Scientist: A tyrosine on one of the target's helices lies against both of the binder's contacting helices. The target is a haloacid dehalogenase-like hydrolase from Mycosphaerellales, with this sequence: MATSEKNVVFDVVGTLVGYEVLNEAIDKRMGDRLRAQGIEPSFMGYTWIEVAEREYTYLSMSGKYVTFAGCFEQLFWRILFKAGIVNARDFASTDDLTYIMEEGYMKLQLRPGAS

The starting design is a 77-residue minibinder: GAEAAYIVYLLAGMINYLIDRQHDPMTEEEKETFKEMLEGIIKLVDSALRYIPDLTERQKRALRRMRRRAQEILDSA

Folding the sequences together gives this model.
């Protein structure tokens, strides 16, 4: 029941509900800075996942082995650039990224039924 | 058939992603993975042209254009 209910939520509303932990971590760590630039934390989280899925898929299609976690983590700076941040490395730090990876991304991987 | 159309669609998505990505600032490591993806789509296009038996002429032309574009980006990289 519990695993089946979580799978149903993931399958039906997974984009909106399944990424809540990530979006909350982005908001908690960087939300005020992002909103000051006109960037919603939930839009950053959504975009980050979508680009990571594409990059991972195209690397896999090209025969290149990478982990999804590594691909996702590497994209943080490029996502900020694409959002219009003039100098991503002045805007954010590796400590910001580490927080989001540990409190957001890694907690998505611990969800039952998530692949 | 429908499988051929889907494969061509997927490869079109890949080349369009790479065309956009070429303008992103990249580290040296990211430049290497970018080149690997360009080489990858070239190999995928070559395989599609060789092994998919029911490609239309329009689909073949699209695949050849993708290959040319990937090669042009590689040559300029």
């Amino acid at each position: 029941m519990a695993t089946s209910e979580k799978n149903v939520v993931f399958d039906v509303v997974g984009t909106l509900v399944g990424y809540e932990v990530l979006n909350e971590a982005i908001d908690k760590r960087m939300g005020d800075r992002l909103r000051a630039q006109g960037i919603e934390p939930s839009f950053m989280g959504y975009t980050w996942i979508e680009v990571a899925e594409r990059e991972y898929t195209y690397l896999s299609m090209s025969g290149k082995y990478v982990t999804f976690a590594g691909c996702f983590e590497q994209l943080f700076w490029r996502i900020l650039f694409k959002a219009g941040i003039v100098n991503a490395r002045d805007f954010a730090s590796t400590d910001d990224l580490t927080y989001i990876m540990e409190e957001g991304y890694m907690k998505l991987q611990l969800r039952p039924g998530a692949s | 058939g429908a499988e051929a159309a889907y494969i061509v669609y997927l490869l079109a998505g890949m080349i369009n992603y790479l065309i956009d990505r070429q303008h992103d600032p990249m580290t040296e490591e990211e430049k290497e993975t970018f080149k690997e993806m360009l080489e990858g789509i070239i190999k995928l296009v070559d395989s599609a042209l060789r092994y998919i038996p029911d490609l239309t002429e329009r689909q073949k032309r699209a695949l050849r254009r993708m290959r040319r574009r990937a090669q042009e980006i590689l040559d300029s990289a």

How do they meet?

Colleague: Every structure and binding effect here is inferred by computation, not observed. That tyrosine is target Tyr58. It hydrogen-bonds to the backbone of binder Gly13 and touches Met14 and Tyr17 on the binder's first helix and Met37 on the second. In the connecting loop, binder Asp24 forms salt bridges with target Arg78 and Lys82.

Scientist: What does Y17Q/E30T/M37Q do?

Colleague: Predicted binding is far weaker. In the starting baseline, binder Tyr17 lies against target Arg54, Glu55 and Tyr58 and hydrogen-bonds to Glu55. Binder Glu30 meets target Gln74, and binder Met37 covers target Tyr58 and Leu59. The candidate cannot be placed reliably, perhaps because the glutamines offer too little nonpolar surface.

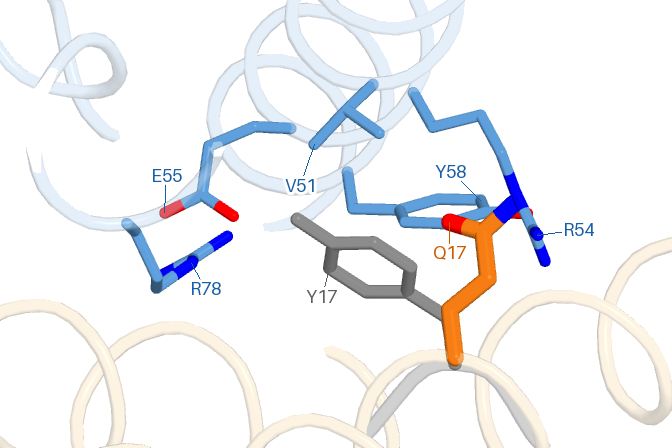
Y17Q overlaid on the earlier pose near target Arg54, Glu55 and Tyr58, with the old side chain gray, the new one orange and target residues blue. Throughout, dashed lines are the polar contacts of just the one model drawn; the text counts only contacts that most of the models share.

Scientist: And M14V/E36W?

Colleague: That pair is predicted to be very damaging, and the binding arrangement becomes uncertain. Valine may not reach target Tyr58 as binder Met14 does, and tryptophan cannot reproduce the salt bridge from binder Glu36, on the second helix, to target Lys64.

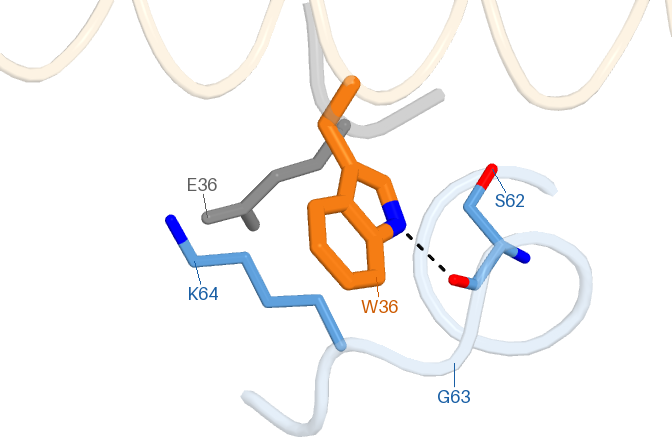
E36W beside target Ser62, Gly63 and Lys64.

Scientist: How does M14T/Y17H fare?

Colleague: It is far inferior by the score, with no dependable model of the complex. Both original side chains rest on target Tyr58, and smaller, more polar replacements probably cover its ring less well.

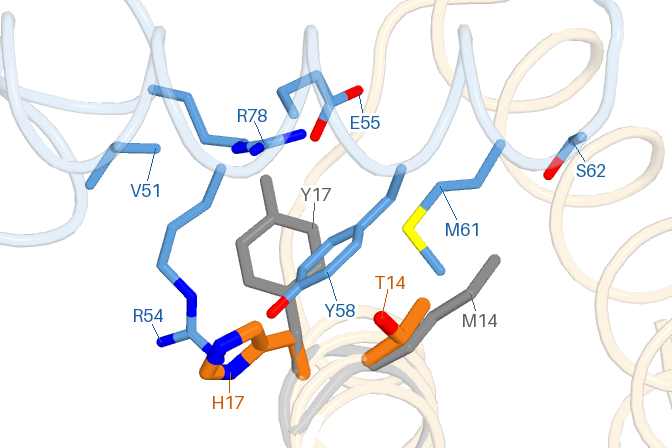
Y17H and M14T overlaid on the earlier pose, near target Glu55, Tyr58 and Met61.

Scientist: What about Y17K/E36S?

Colleague: Predicted binding is much weaker, and the new contacts are unresolved. Lysine gives up the aromatic ring and brings positive charge near target Arg54, while serine gives up the charge pairing with target Lys64. Either could contribute.

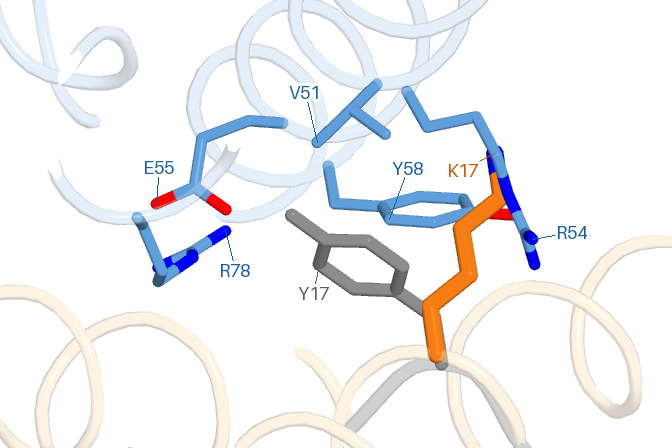
Y17K superimposed on the earlier pose, with target Arg54, Glu55 and Tyr58.

Scientist: What comes of R21Y/E36Q?

Colleague: Predicted binding is stronger, and this candidate becomes the baseline. Binder Arg21, on the first helix, pairs with target Glu55 but sits close to the positive target Arg78. Tyrosine lies against Arg78 without that repulsion, which plausibly helps. Binder Gln36 replaces the salt bridge to target Lys64 with a hydrogen bond. Binder Tyr17 also reaches target Val51, and binder Asp24 shifts its packing from target Arg78 to Phe81. Neither mutation can be credited alone.

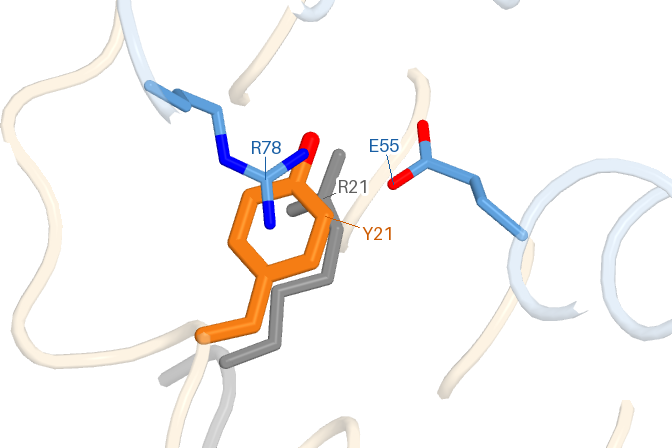
R21Y with target Glu55 and Arg78.

Scientist: And D20E/Y21F on that baseline?

Colleague: It is predicted to be tolerated, with about the same result, so the baseline stays. On the first helix, Glu20 keeps the aspartate's salt bridge to target Lys82 and adds a backbone hydrogen bond. Binder Phe21 leans on target Val51 and Lys82 instead of Arg78. The tyrosine's hydroxyl seems dispensable here.

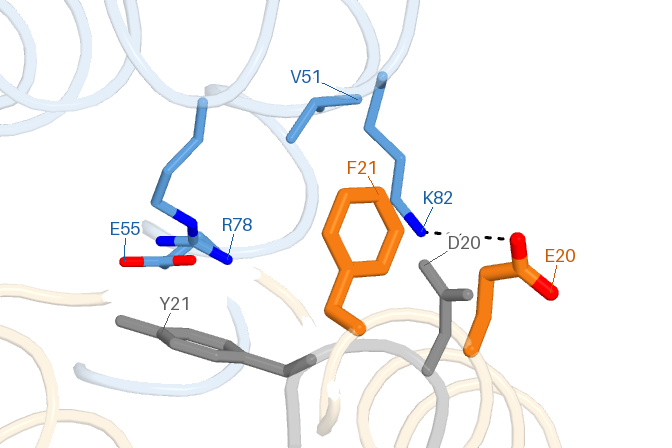
Y21F and D20E among target Val51, Arg78 and Lys82.

Scientist: How about G13I/M14I/P25M?

Colleague: By the score it is far inferior, and no trustworthy placement emerges. Binder Gly13 brings its backbone close to target Arg54 and Tyr58, an approach isoleucine might obstruct. The candidate also alters Met14 and the loop's Pro25, which rests on target Phe81, so the cause is ambiguous.

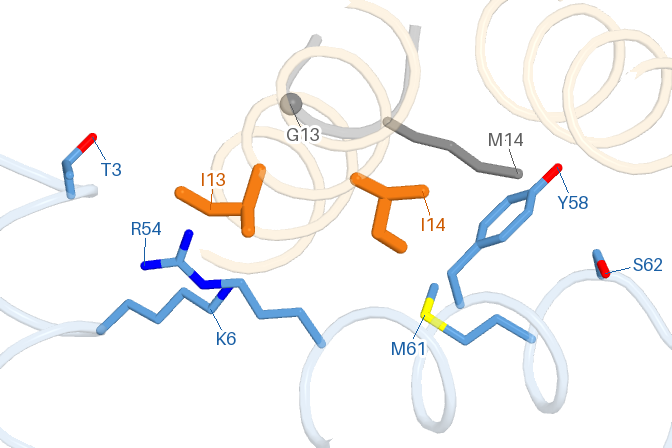
G13I and M14I with target Arg54, Tyr58 and Met61.

Scientist: What happens with M14I/Y17F/E30H?

Colleague: It is predicted to be severely damaging, leaving the complex poorly defined. Phenylalanine lacks the hydroxyl that binder Tyr17 can offer target Glu55, and branched isoleucine may fit target Tyr58 less well than flexible methionine. Binder Glu30 only grazes target Gln74 and Arg78 in this baseline.

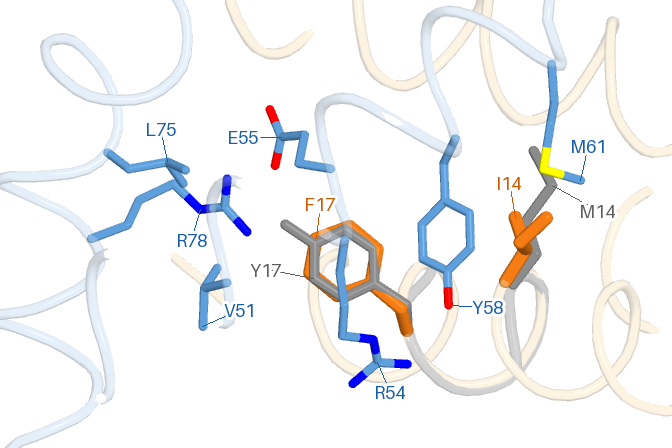
Y17F and M14I overlaid on the earlier pose, near target Arg54, Glu55 and Tyr58.

Scientist: And T27W/Q36D?

Colleague: Predicted binding is far weaker. Binder position 27, in the loop, makes no lasting contact with either side chain. Binder Asp36 trades the hydrogen bond to target Lys64 for a salt bridge. Although contacts appear elsewhere, binder Leu10 leaves target Met61 and binder Asp24 loses its bridge to target Lys82, which may outweigh the gains.

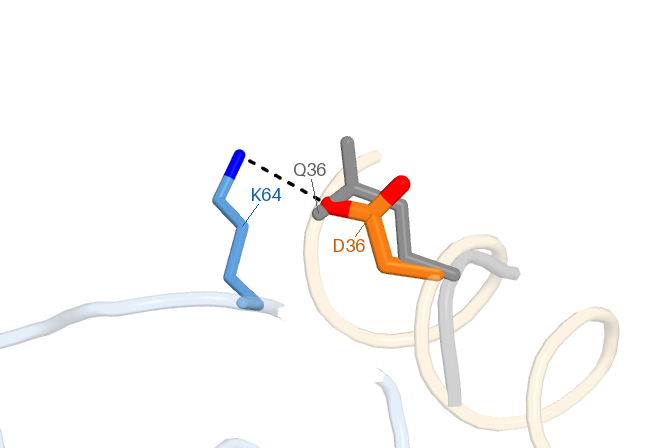
Q36D beside target Lys64.

Scientist: Where does M14I/T33Y land?

Colleague: It is much inferior by the score, without a credible binding geometry. Binder Thr33, on the second helix, touches target Leu59 and hydrogen-bonds to target Lys64. Tyrosine may be too bulky there, though replacing Met14 could also account for the result.

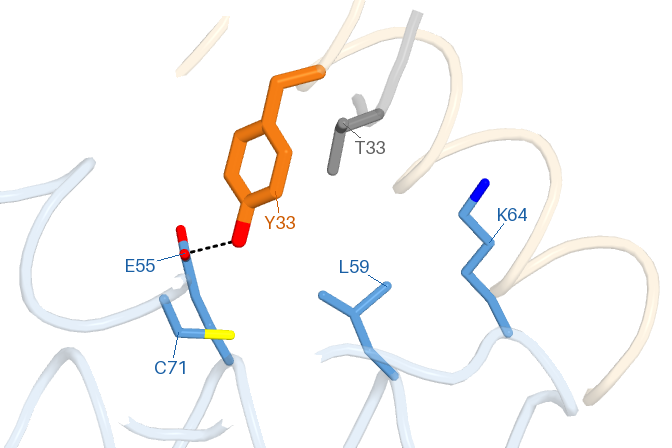
T33Y near target Glu55, Leu59 and Lys64.

Scientist: What of Y21T/L44E?

Colleague: This candidate has much weaker predicted binding. Binder Tyr21 lies against target Arg78, and Leu44, on the second helix, against target Met61. Their replacements only brush those partners. Threonine is probably too short, and charged glutamate is a poor match for methionine.

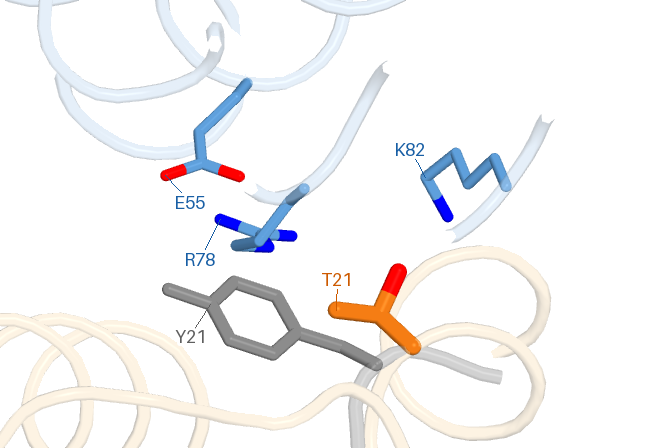
Y21T with target Glu55, Arg78 and Lys82.

Scientist: How does G13S/D24F/E30W compare?

Colleague: It is predicted to be highly damaging. Binder Ser13 keeps the backbone hydrogen bond to target Arg54 but not to Tyr58. Binder Phe24 nestles against target Trp77, Arg78 and Phe81, and binder Trp30 against target Gln74. This packing and other new contacts apparently cannot repay the lost hydrogen bond and Asp24's salt bridges.

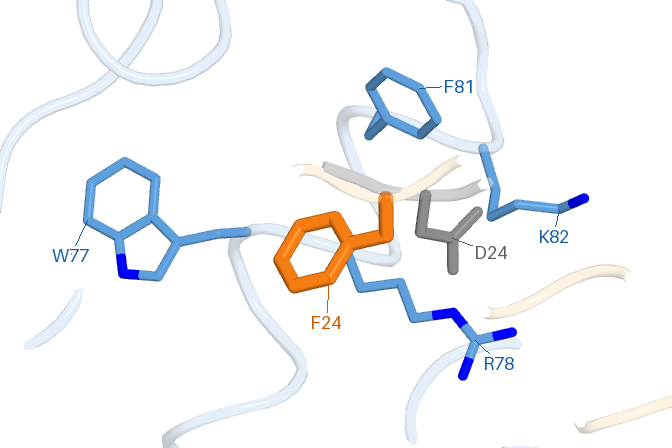
D24F among target Trp77, Arg78, Phe81 and Lys82.

Scientist: And H23F/E30D/M37L?

Colleague: Predicted binding is far stronger, making this the new baseline. Where Glu30 hardly reaches the target, the shorter Asp30 hydrogen-bonds to target Gln74 and lies against Arg78. Binder Glu29 and Thr33 also engage Gln74, suggesting a better-seated second helix, although binder Gln36 loses its hydrogen bond. Binder Leu37 keeps methionine's contacts with target Glu55, Tyr58 and Leu59, and Phe23, ending the first helix, only skims target Phe81, as histidine does. Their separate contributions are unknown.

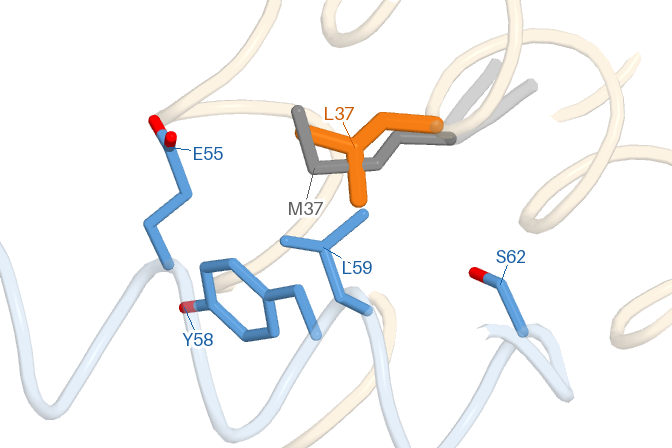
M37L with target Glu55, Tyr58 and Leu59.

Scientist: What does L10T/D20E/T27W do from there?

Colleague: It is far inferior by the score. Thr10, on the binder's first helix, still touches target Met61, while binder Glu20 and Trp27 hold no stable contact. Despite new salt bridges elsewhere, binder Gly13 loses its hydrogen bonds to target Arg54 and Tyr58, and binder Tyr17 leaves target Val51. That suggests the first helix is displaced.

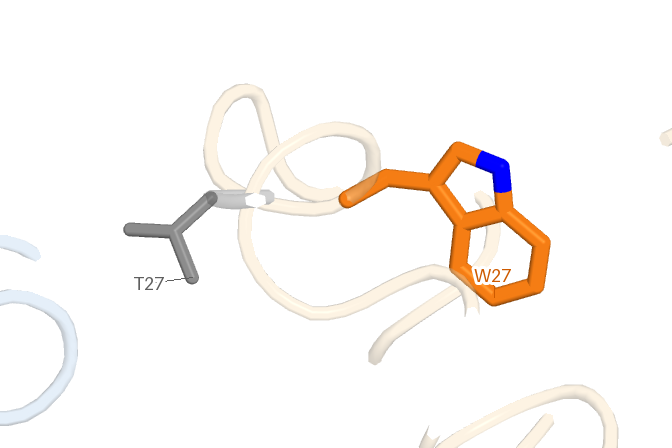
T27W with the old binder overlaid on the new pose, and no target residue near enough to draw.

Scientist: What about Y21F/M26Q/T27W?

Colleague: The combination is predicted to be very damaging. Binder Phe21 keeps target Arg78 and adds Val51, and binder Trp27 lies against target Trp77 and Arg89, where threonine only grazes Trp77. Loop position 26 stays unengaged. However, binder Asp24 loses its salt bridges and Pro25 leaves target Phe81, so the loop may be trading away more valuable contacts.

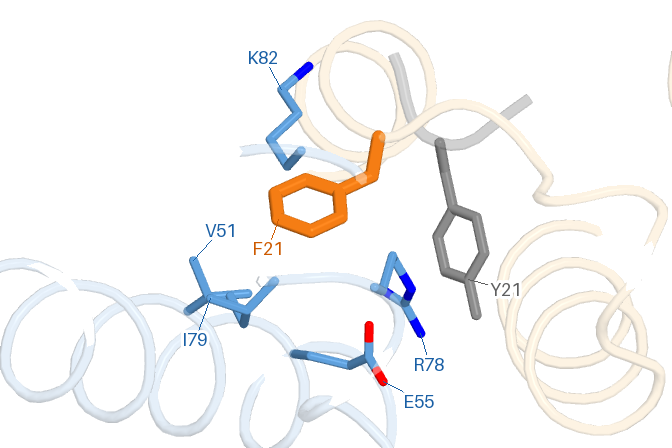
Y21F near target Val51, Arg78 and Lys82.

Scientist: And Y21F/T27W/L38N?

Colleague: Predicted binding is much weaker. Binder Phe21 stays on target Arg78 and binder Trp27 again reaches target Trp77 and Arg89. Asp24's bridges disappear, and binder Asp30 exchanges its hydrogen bond to target Gln74 for a bridge to Arg78. Position 38, on the second helix, has no consistent target partner, so any effect of asparagine may come through the binder's fold.

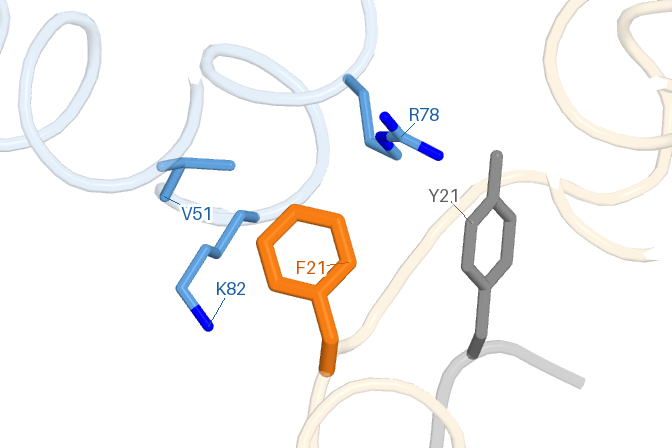
Y21F with the old binder overlaid on the new pose, beside target Val51, Arg78 and Lys82.

Scientist: How does M26Q/Q36D turn out?

Colleague: By the score it is greatly inferior, and its position on the target is uncertain. In the baseline, binder Gln36 touches target Lys64 and Met26 has no regular target partner. Aspartate would seem to suit lysine, so the contacts do not explain this result.

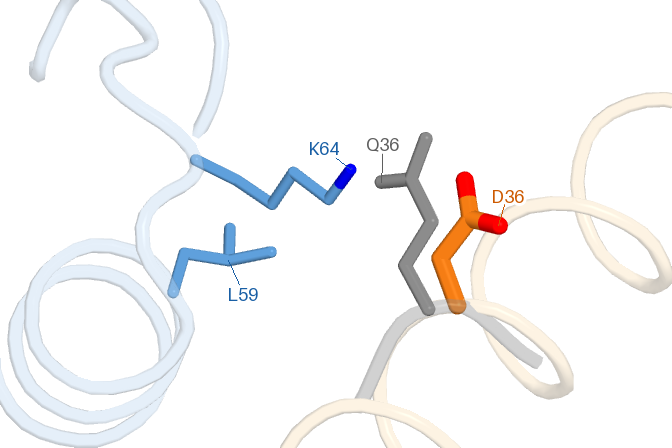
Q36D superimposed on the earlier pose, near target Leu59 and Lys64.

Scientist: And Y21F/F23G/M26Q?

Colleague: It is predicted to be strongly damaging, with no reliable complex to inspect. Binder Tyr21 rests on target Arg78, but Y21F is tolerated alongside D20E in an earlier baseline. Since binder Phe23 and Met26 scarcely engage the target, their replacements may instead loosen the helix end and loop.

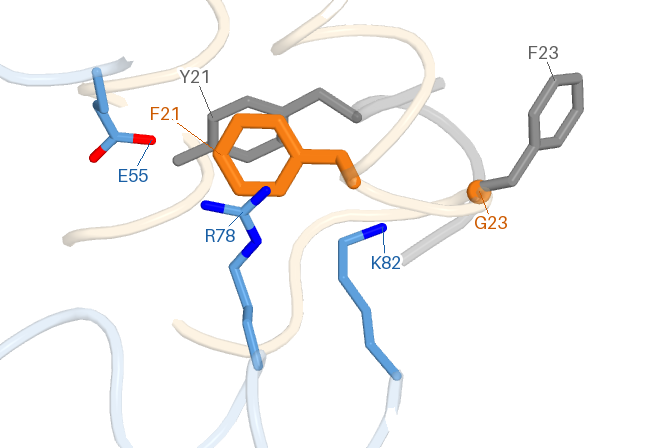
Y21F and F23G overlaid on the earlier pose, with target Glu55, Arg78 and Lys82.

Scientist: Which design is best overall?

Colleague: The one carrying R21Y/H23F/E30D/E36Q/M37L is far superior to the start by the score, and its interface is confidently modelled. Its sequence is: GAEAAYIVYLLAGMINYLIDYQFDPMTEEDKETFKQLLEGIIKLVDSALRYIPDLTERQKRALRRMRRRAQEILDSA

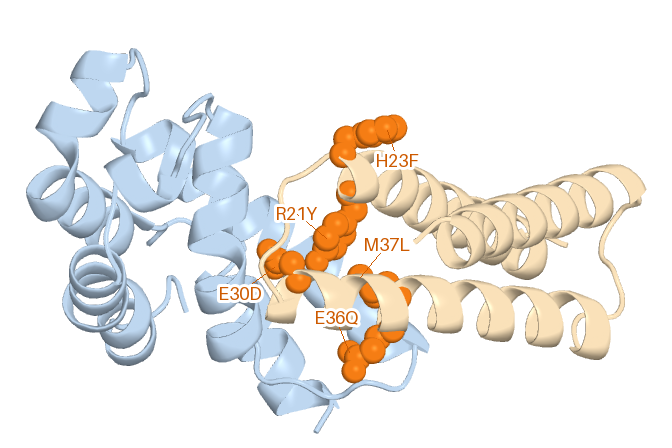
The final complex, with the target pale blue, the binder pale orange and side chains that differ from the start as orange spheres.

Scientist: So what does this target want from a binder?

Colleague: The predictions favor surrounding target Tyr58 with a tiny residue at binder position 13, flexible methionine at 14, leucine at 37 and tyrosine at 17, which also hydrogen-bonds to target Glu55. They favor leucines at binder positions 10 and 44 against target Met61. Near target Arg78 and Lys82, they favor an uncharged aromatic at binder position 21 and aspartate at 24, with proline at 25 on target Phe81. On the binder's second helix, small polar Asp30 and Thr33 suit target Gln74, and neutral Gln36 suffices beside target Lys64.

They disfavor candidates that replace binder Tyr17 or Met26, put a beta-branched residue at 14, or introduce tryptophan at 27 or aspartate at 36. Because the mutations come in groups, each preference is an inference. Above all, the predictions favor preserving binder Gly13's backbone hydrogen bonds and Asp24's salt bridges over adding contacts at their expense.